User: The target is the RNA chaperone ProQ from Haemophilus influenzae.

Target sequence: MQTEVQKLTNAKAIITYLAEKFPLCFVLEGEAKPLKIGLFQDLAEALQDDERVSKTQLRQALRQYTSNWRYLYGCREGAVRVDLQGNPAGVLDAEHVAHAAQQLAEAKARFAEKRAAAKKAQQKKHPRKPANKNLKKESKLSLSAVDFSQISVGSVVKVKAGDNAKKATVVEVLKDSARVELENGLIMNVAADRLFA

Starting minibinder: SFIEEEIEYFSFLFFVAREKGDKKGAEKVFKEFIKYAQKNGPYASAEELESLINFYDYMKELLN

In silico complex, binder last:
């Protein structure tokens, strides 16, 4: 049986690995502390024998980590940098605080523009069909098309999400769709041809 | 996909509210996400539907 250390191929996987190795330095959730100036060198030295990552990958991962909205949010006045062991490594200067705030504001503005453009594009469309698949809709889950004319409020149906079927209860019947409540409590509208028995 | 980017946006807002101890703010983000998911569910691919559902579960668990 081959036991292989999988090379980490994207920045997100590497950041996850760094948070496992140095949990007092890197975080995936919660407050992100600013990093020590020169941390890349410390990291490269600590991981020099680690076959899962290269120096190039570490640089890319650090750039992505320090550009994340959560990281920039933590770069506020009085914030203290952290080294690989979680020890204080200097206080952010005012210039860095201002720069991080500007970067965060710019990232929010760019996303707001994308969000507005996407909203405009969707306002003019009917719900799209859920799959590009030719007429084949069966799965190992024994999904059968529902007779939409026979469903009513309270009917139990299934909704395909990913490779799974999610059980749902009809809350409202609409002309070519139904509003359904999933078992987890999420209510969403689903086109009639995405409902299964 | 843009739905995945919207999920990241809601994730950030949710994080900020919880970081501040703003329970009402976190609940408001959750409610706004539900409205987003309801409106955009008919346009989502099967993978995007799964992502919407998983993120709903994530926030619901953390608010309990």
């Amino acid at each position: 049986m081959q036991t292989e250390v999988q090379k980490l191929t994207n920045a997100k996987a590497i950041i996850t690995y760094l948070a496992e190795k140095f949990p007092l330095c890197f975080v995936l959730e919660g407050e992100a502390k600013p990093l020590k100036i020169g941390l890349f060198q410390d990291l490269a030295e600590a991981l020099q024998d680690d076959e899962r990552v290269s120096k190039t990958q570490l640089r890319q991962a650090l750039r992505q980590y320090t550009s994340n909205w959560r990281y920039l949010y933590g770069c506020r006045e009085g914030a203290v940098r952290v080294d690989l062991q979680g020890n204080p490594a200097g206080v952010l200067d005012a210039e860095h605080v201002a720069h991080a705030a500007q970067q965060l504001a710019e990232a929010k503005a760019r996303f707001a523009e994308k969000r507005a453009a996407a909203k405009k594009a969707q306002q003019k469309k009917h719900p799209r069909k859920p799959a590009n698949k030719n007429l084949k809709k069966e799965s190992k889950l024994s999904l059968s098309a529902v007779d939409f004319s026979q469903i009513s409020v309270g009917s139990v149906v299934k909704v395909k999400a990913g490779d799974n079927a999610k059980k749902a209860t009809v809350v409202e019947v609409l002309k070519d769709s139904a509003r359904v409540e999933l078992e987890n409590g999420l209510i969403m509208n689903v086109a009639a041809d995405r409902l299964f028995a | 996909s843009f739905i995945e980017e919207e999920i990241e946006y809601f994730s950030f807002l949710f994080f900020v509210a919880r970081e501040k101890g703003d329970k009402k703010g976190a609940e408001k983000v959750f409610k706004e996400f539900i409205k987003y998911a309801q409106k955009n569910g008919p346009y989502a691919s099967a993978e995007e539907l799964e992502s919407l559902i998983n993120f709903y579960d994530y926030m619901k668990e953390l608010l309990n």

Every structure and outcome here is a computational prediction, not an assay result. In round 1, what does E19N+I53Y do to the binder?

Model: Computed binding is essentially unchanged, so the starting design remains the incumbent. In helix 1, N19 removes a negative charge near the target's E31 but makes little contact. In helix 3, Y53 keeps isoleucine's contact with target L182 and adds K166 and N184. Either mutation could mask the other's effect.

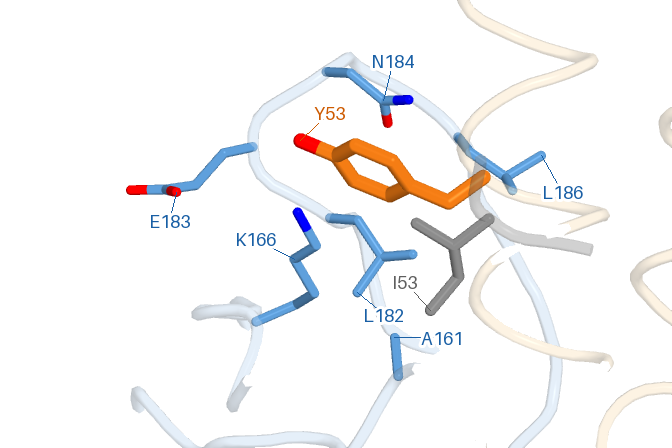
I53Y near target K166, L182 and N184, with the old side chain gray, the new one orange and target residues blue. Only one of the repeated predictions is pictured each time, with dashes for its possible hydrogen bonds; the text follows the consensus of the predictions, so the two can differ.

User: What about F15Y in round 2?

Model: It is predicted to be slightly helpful and joins the incumbent. This helix 1 ring still rests against the target's G30, E31 and Y73, and now reaches R70 too. Tyrosine plausibly suits a patch that mixes aromatic and charged groups.

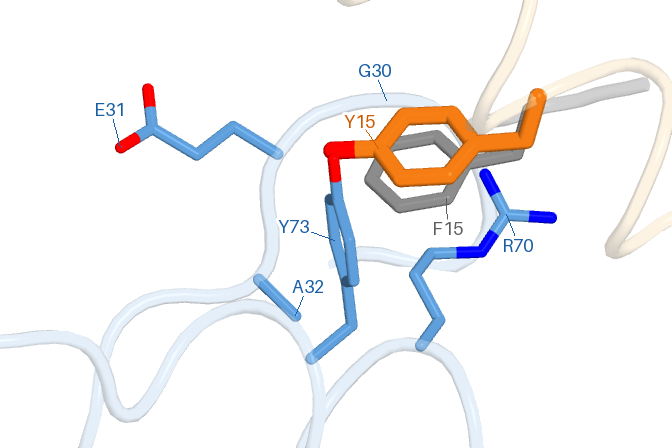
F15Y beside target G30, E31, R70 and Y73.

User: How does E19R fare in round 3?

Model: It is predicted to be harmless but no improvement, and is not kept. In the incumbent, E19 hydrogen-bonds to target Y73 and forms a salt bridge with R76. Arginine pairs with target E31 instead and leans on Y73, but sits near the positive R76. Trading one salt bridge for another may simply even out.

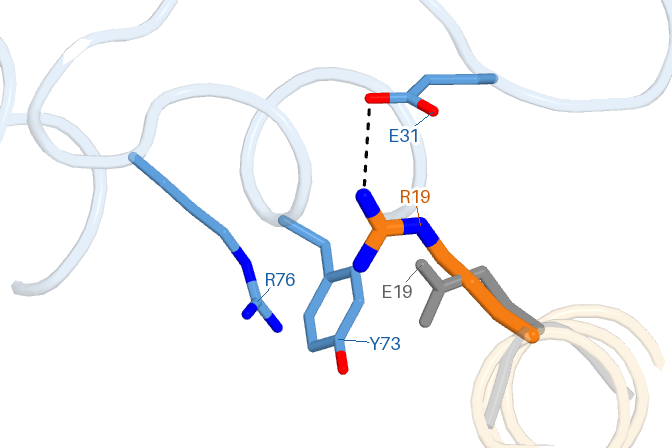
E19R among target E31, Y73 and R76.

User: Round 4 tries Y15Q. What happens?

Model: Computed binding goes down slightly, so Y15 stays. The pose shifts: Q15 lies against target F111 and R115, away from tyrosine's patch, while the binder's F2 moves to target Y73. A ring at position 15 may help hold helix 1 in place.

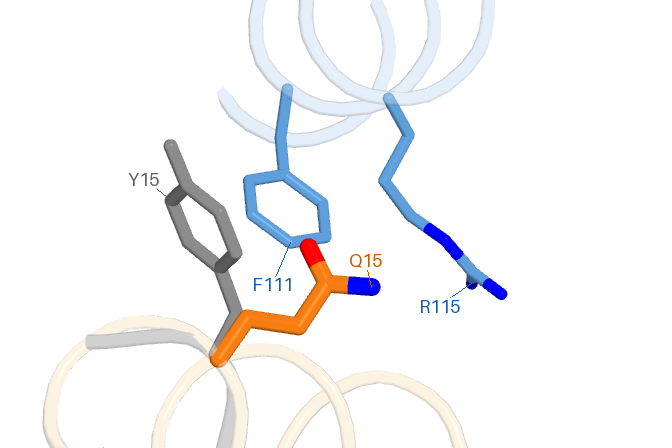
Y15Q with target F111 and R115, the old binder overlaid on the new pose.

User: And P42K in round 5?

Model: This mutation is predicted to strengthen binding and is carried forward. Proline in helix 2 only rests against the target's N189, whereas lysine adds a hydrogen bond between the two backbones. Binder A37, L52 and I53 also gain contact with target M188. Proline lacks a backbone NH, so the benefit may owe more to removing it than to adding a charge.

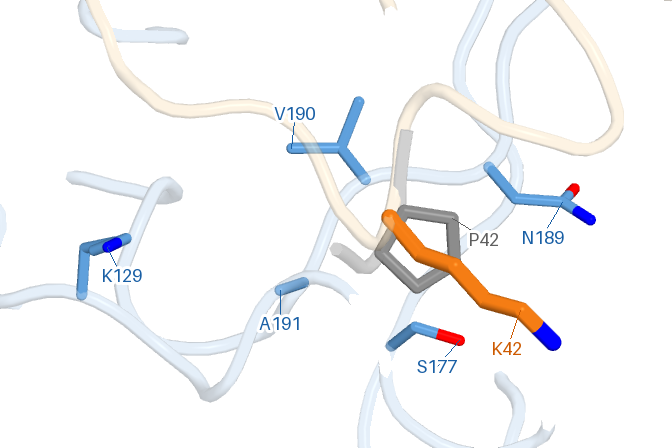
P42K near target N189, V190 and A191.

User: What does I53K do in round 6?

Model: It is predicted to weaken binding severely, and I53 stays. Isoleucine nestles against the target's L182 and M188; lysine leaves both for N184. Binder A37 loses M188 as well. A charge probably suits this greasy patch poorly, whereas the tyrosine tolerated in round 1 still covers target L182.

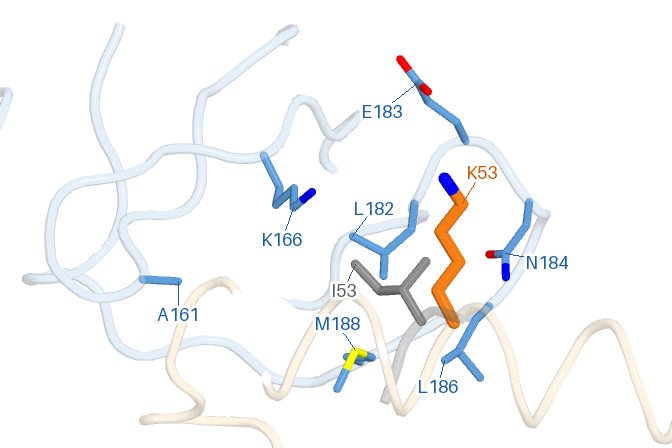
I53K with target L182, N184 and M188.

User: Round 7 combines S11E+G41A+K42P. What is the result?

Model: The combination is predicted to be harmful and is dropped. In a shifted pose, E11 in helix 1 forms a salt bridge with target R115, where serine only grazes R70. In helix 2, A41 meets target M188, but P42 forfeits the backbone bond to N189. That loss fits round 5, though no single mutation can be blamed.

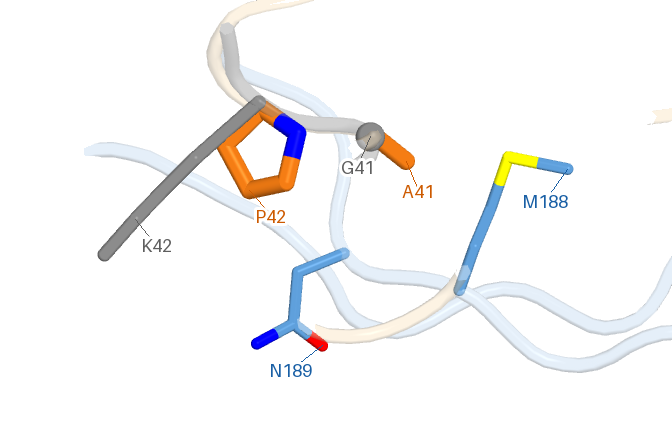
K42P and G41A by target M188 and N189, the old binder overlaid on the new pose.

User: What comes of E19W in round 8?

Model: Predicted binding holds level, and the incumbent stands. Tryptophan gives up glutamate's hydrogen bond and salt bridge to lie across target Y73, R76 and L104. The broader surface may roughly repay the lost polar bonds.

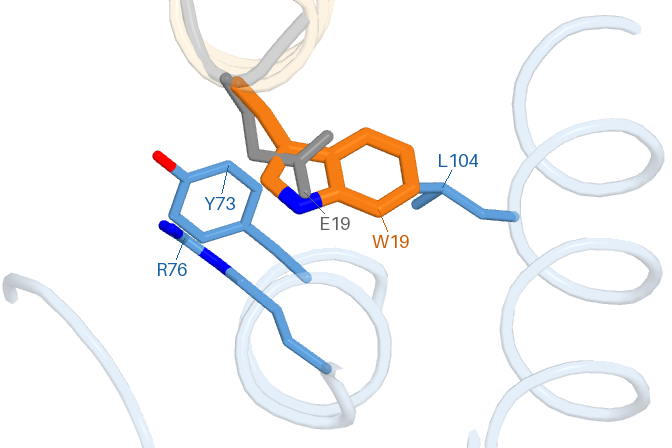
E19W with target Y73, R76 and L104, the old binder overlaid on the new pose.

User: How about E50I+L52T in round 9?

Model: This helix 3 pair is predicted to diminish binding and is discarded. I50 touches target A161 and G162 just as glutamate does, while the smaller, more polar T52 loses leucine's contact with target M188. Thinner hydrophobic cover is a plausible cause, but the mutations are not tested separately.

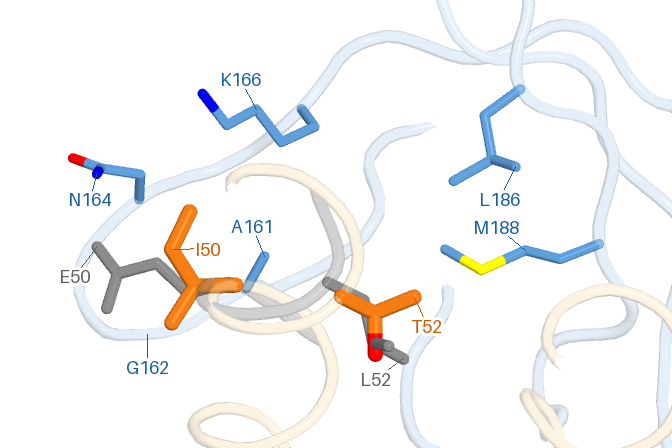
E50I and L52T near target A161, G162, L186 and M188.

User: Round 10 brings Y56F+K60Q. What changes?

Model: The pair is predicted to be neutral, so neither is adopted. In helix 3, F56 still lies against target N184 and L186 but loses tyrosine's hydrogen bond to the N184 backbone. Q60 bonds to that backbone as lysine does. The hydroxyl and the charge both appear dispensable here.

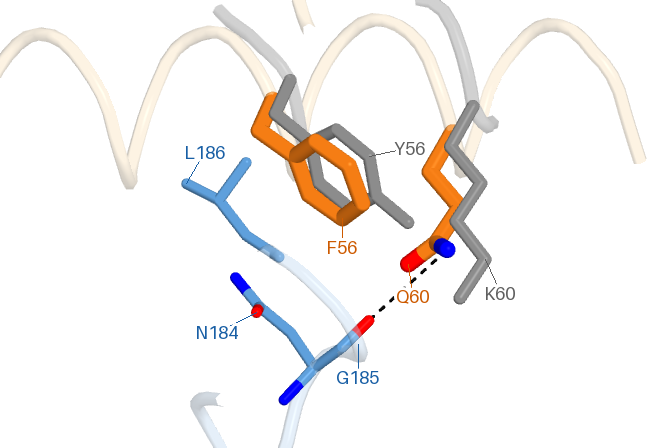
Y56F and K60Q beside target N184, G185 and L186.

User: And E5Y+E6Q+G41F in round 11?

Model: Computed binding goes down, leaving the incumbent in place. Helix 1 loses the salt bridges from E5 to target K114 and from E6 to target R115, although Y5 contacts both of those residues and F111, and Q6 still touches R115. F41, like glycine, only skims the target. Removing both acids beside a basic surface may be costly, but the cause is not isolated.

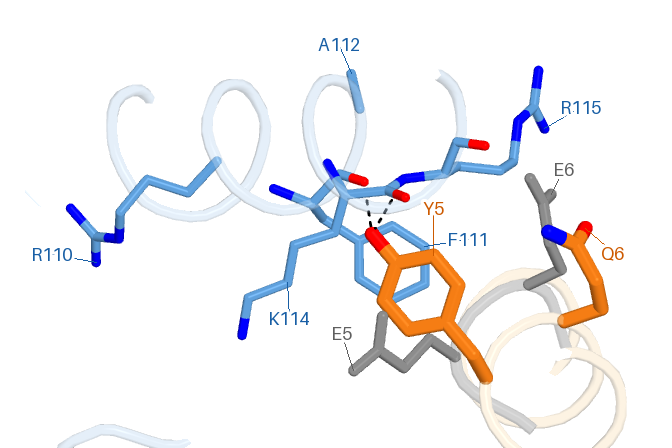
E5Y and E6Q with target F111, K114 and R115.

User: What does F10Y+K39D+E47D give in round 12?

Model: It is predicted to boost binding slightly, and all three enter the incumbent. Y10 in helix 1 hydrogen-bonds to target R115, which phenylalanine hardly reaches. Position 39 makes no lasting contact either way, and position 47 still just brushes target G162. The new bond might explain the gain, as might a more negative binder facing a basic target.

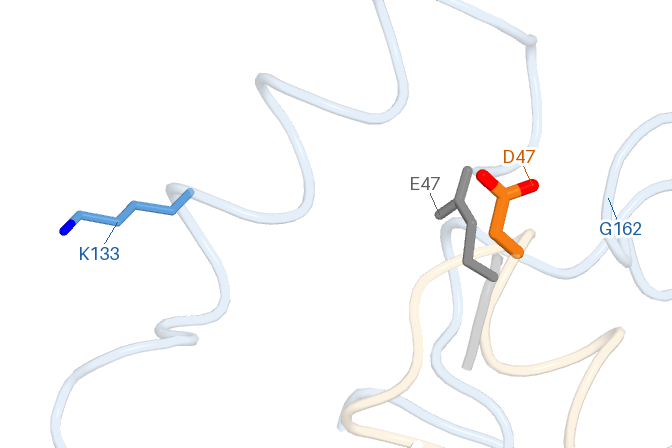
E47D near target K133 and G162.

User: Round 13 tests E6M+E19R. How does it do?

Model: Computed binding goes up, and both are kept. M6 gives up the salt bridge to target R115 but stays against F111 and R115, while binder F2 and E5 gain contact with that same F111. R19 again switches its salt bridge from target R76 to E31. Since E19R alone is neutral in round 3, better hydrophobic packing around M6 is a reasonable guess, though the incumbent has since changed and the two may cooperate.

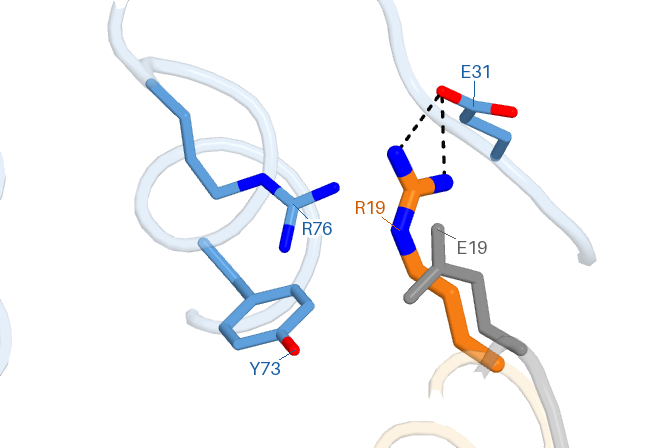
E19R beside target E31, Y73 and R76.

User: What happens with M6E+R19E+K42P in round 14?

Model: These reversions are predicted to weaken binding and are rejected. E6 and E19 regain their salt bridges to target R115 and R76, while R19's bridge to target E31 disappears. P42 again lacks the backbone bond to target N189. The result agrees with rounds 5 and 13 without showing each mutation's share.

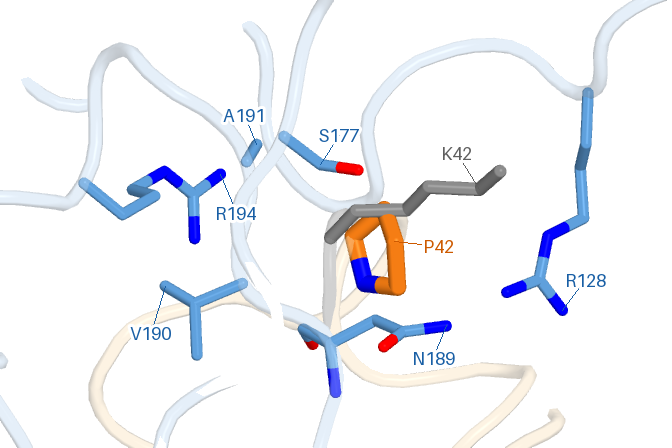
K42P with target N189, V190 and A191.

User: And K60I in round 15?

Model: It is predicted to be harmless, with no gain, so K60 remains. Isoleucine loses the hydrogen bond to the backbone of target N184 and finds no stable partner. That bond, near the end of helix 3, apparently contributes little.

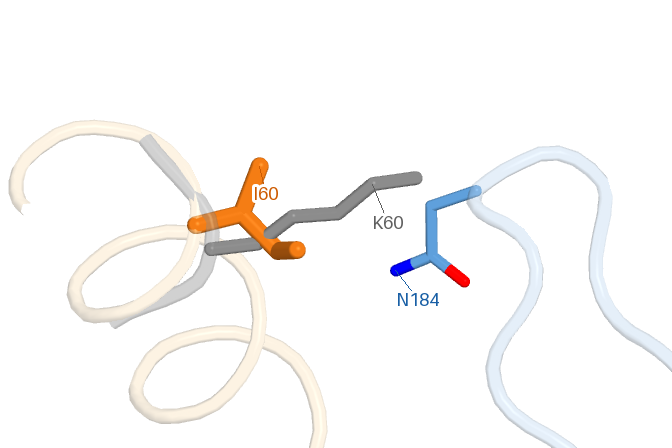
K60I near target N184.

User: Round 16 is M6E+Y15F+D57N. What is the effect?

Model: Together they are predicted to be harmful, and none is kept. E6 restores the salt bridge to target R115 but loses F111, and binder F2 slips off target F111, K114 and R115. F15 exchanges target R70 for W69, while N57 in helix 3 keeps aspartate's hydrogen bond to target N184 with less packing. The helix 1 reversions are plausible causes, but D57N cannot be excluded.

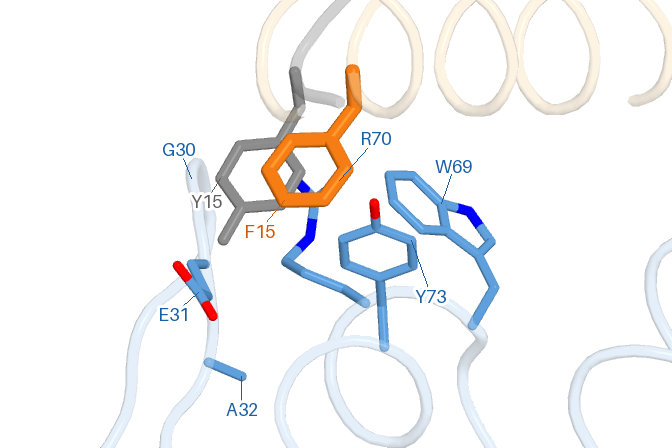
Y15F among target G30, E31, W69, R70 and Y73.

User: What about Q38K in round 17?

Model: Computed binding hardly moves, and Q38 stays. Lysine preserves this helix 2 position's backbone bonds to target N189 and adds contact with R179, a like charge. The extra contact and the repulsion may cancel, or the backbone may be what matters here.

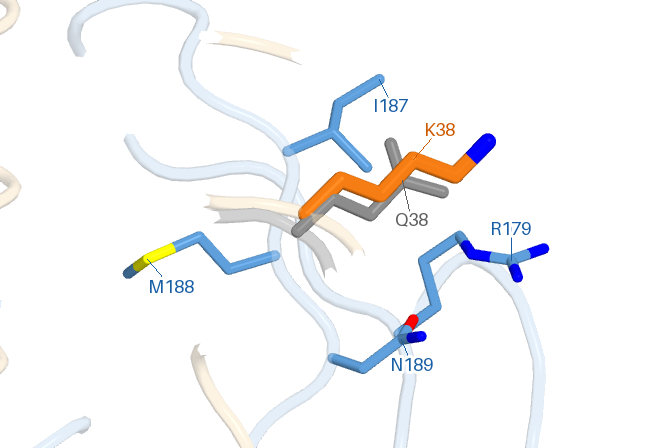
Q38K beside target R179 and N189.

User: Which design comes out best, and what does this target want from a binder?

Model: The round 13 incumbent, carrying E6M+F10Y+F15Y+E19R+K39D+P42K+E47D, is predicted to bind far better than the start, with a confidently modelled interface.

Final sequence: SFIEEMIEYYSFLFYVARRKGDKKGAEKVFKEFIKYAQDNGKYASADELESLINFYDYMKELLN

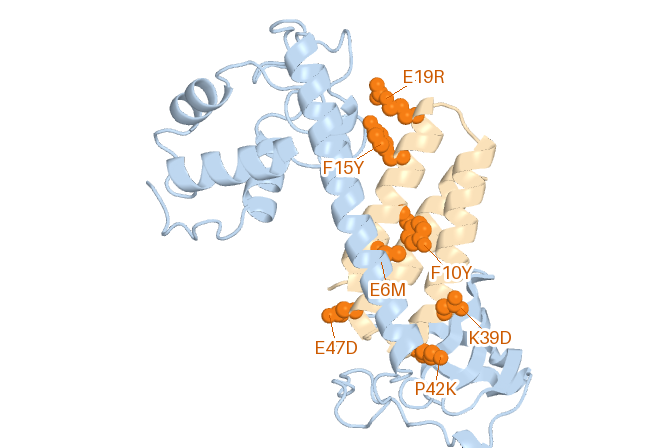
The final complex, with the target pale blue, the binder pale orange and side chains that differ from the start as orange spheres.

The predictions favor a binder that grips two surfaces. On the target's helical region, binder F2, M6 and Y9 gather around target F111 and R115, while binder F12, Y15 and V16 cover target Y73. Position 15 does best with an aromatic ring, tyrosine slightly ahead of phenylalanine. Methionine is favored at position 6, at least alongside R19, and binder E5 supplies a salt bridge to target K114.

On the target's strands, the predictions favor hydrophobic side chains at binder positions 52 and 53, which join L49 over target M188, with I53 also covering target L182. Binder positions 38 and 42 bond to the backbone of target N189, so position 42 appears to need a free backbone NH. Binder positions 19 and 60 tolerate varied side chains, 38 accepts lysine, and 56 accepts phenylalanine.

Above all, the predictions argue against lysine at binder position 53. They also disfavor proline at 42 and, mildly, glutamine at 15. With less certainty, because those mutations come in combinations, they warn against a small polar residue at 52 and against removing both acids at 5 and 6.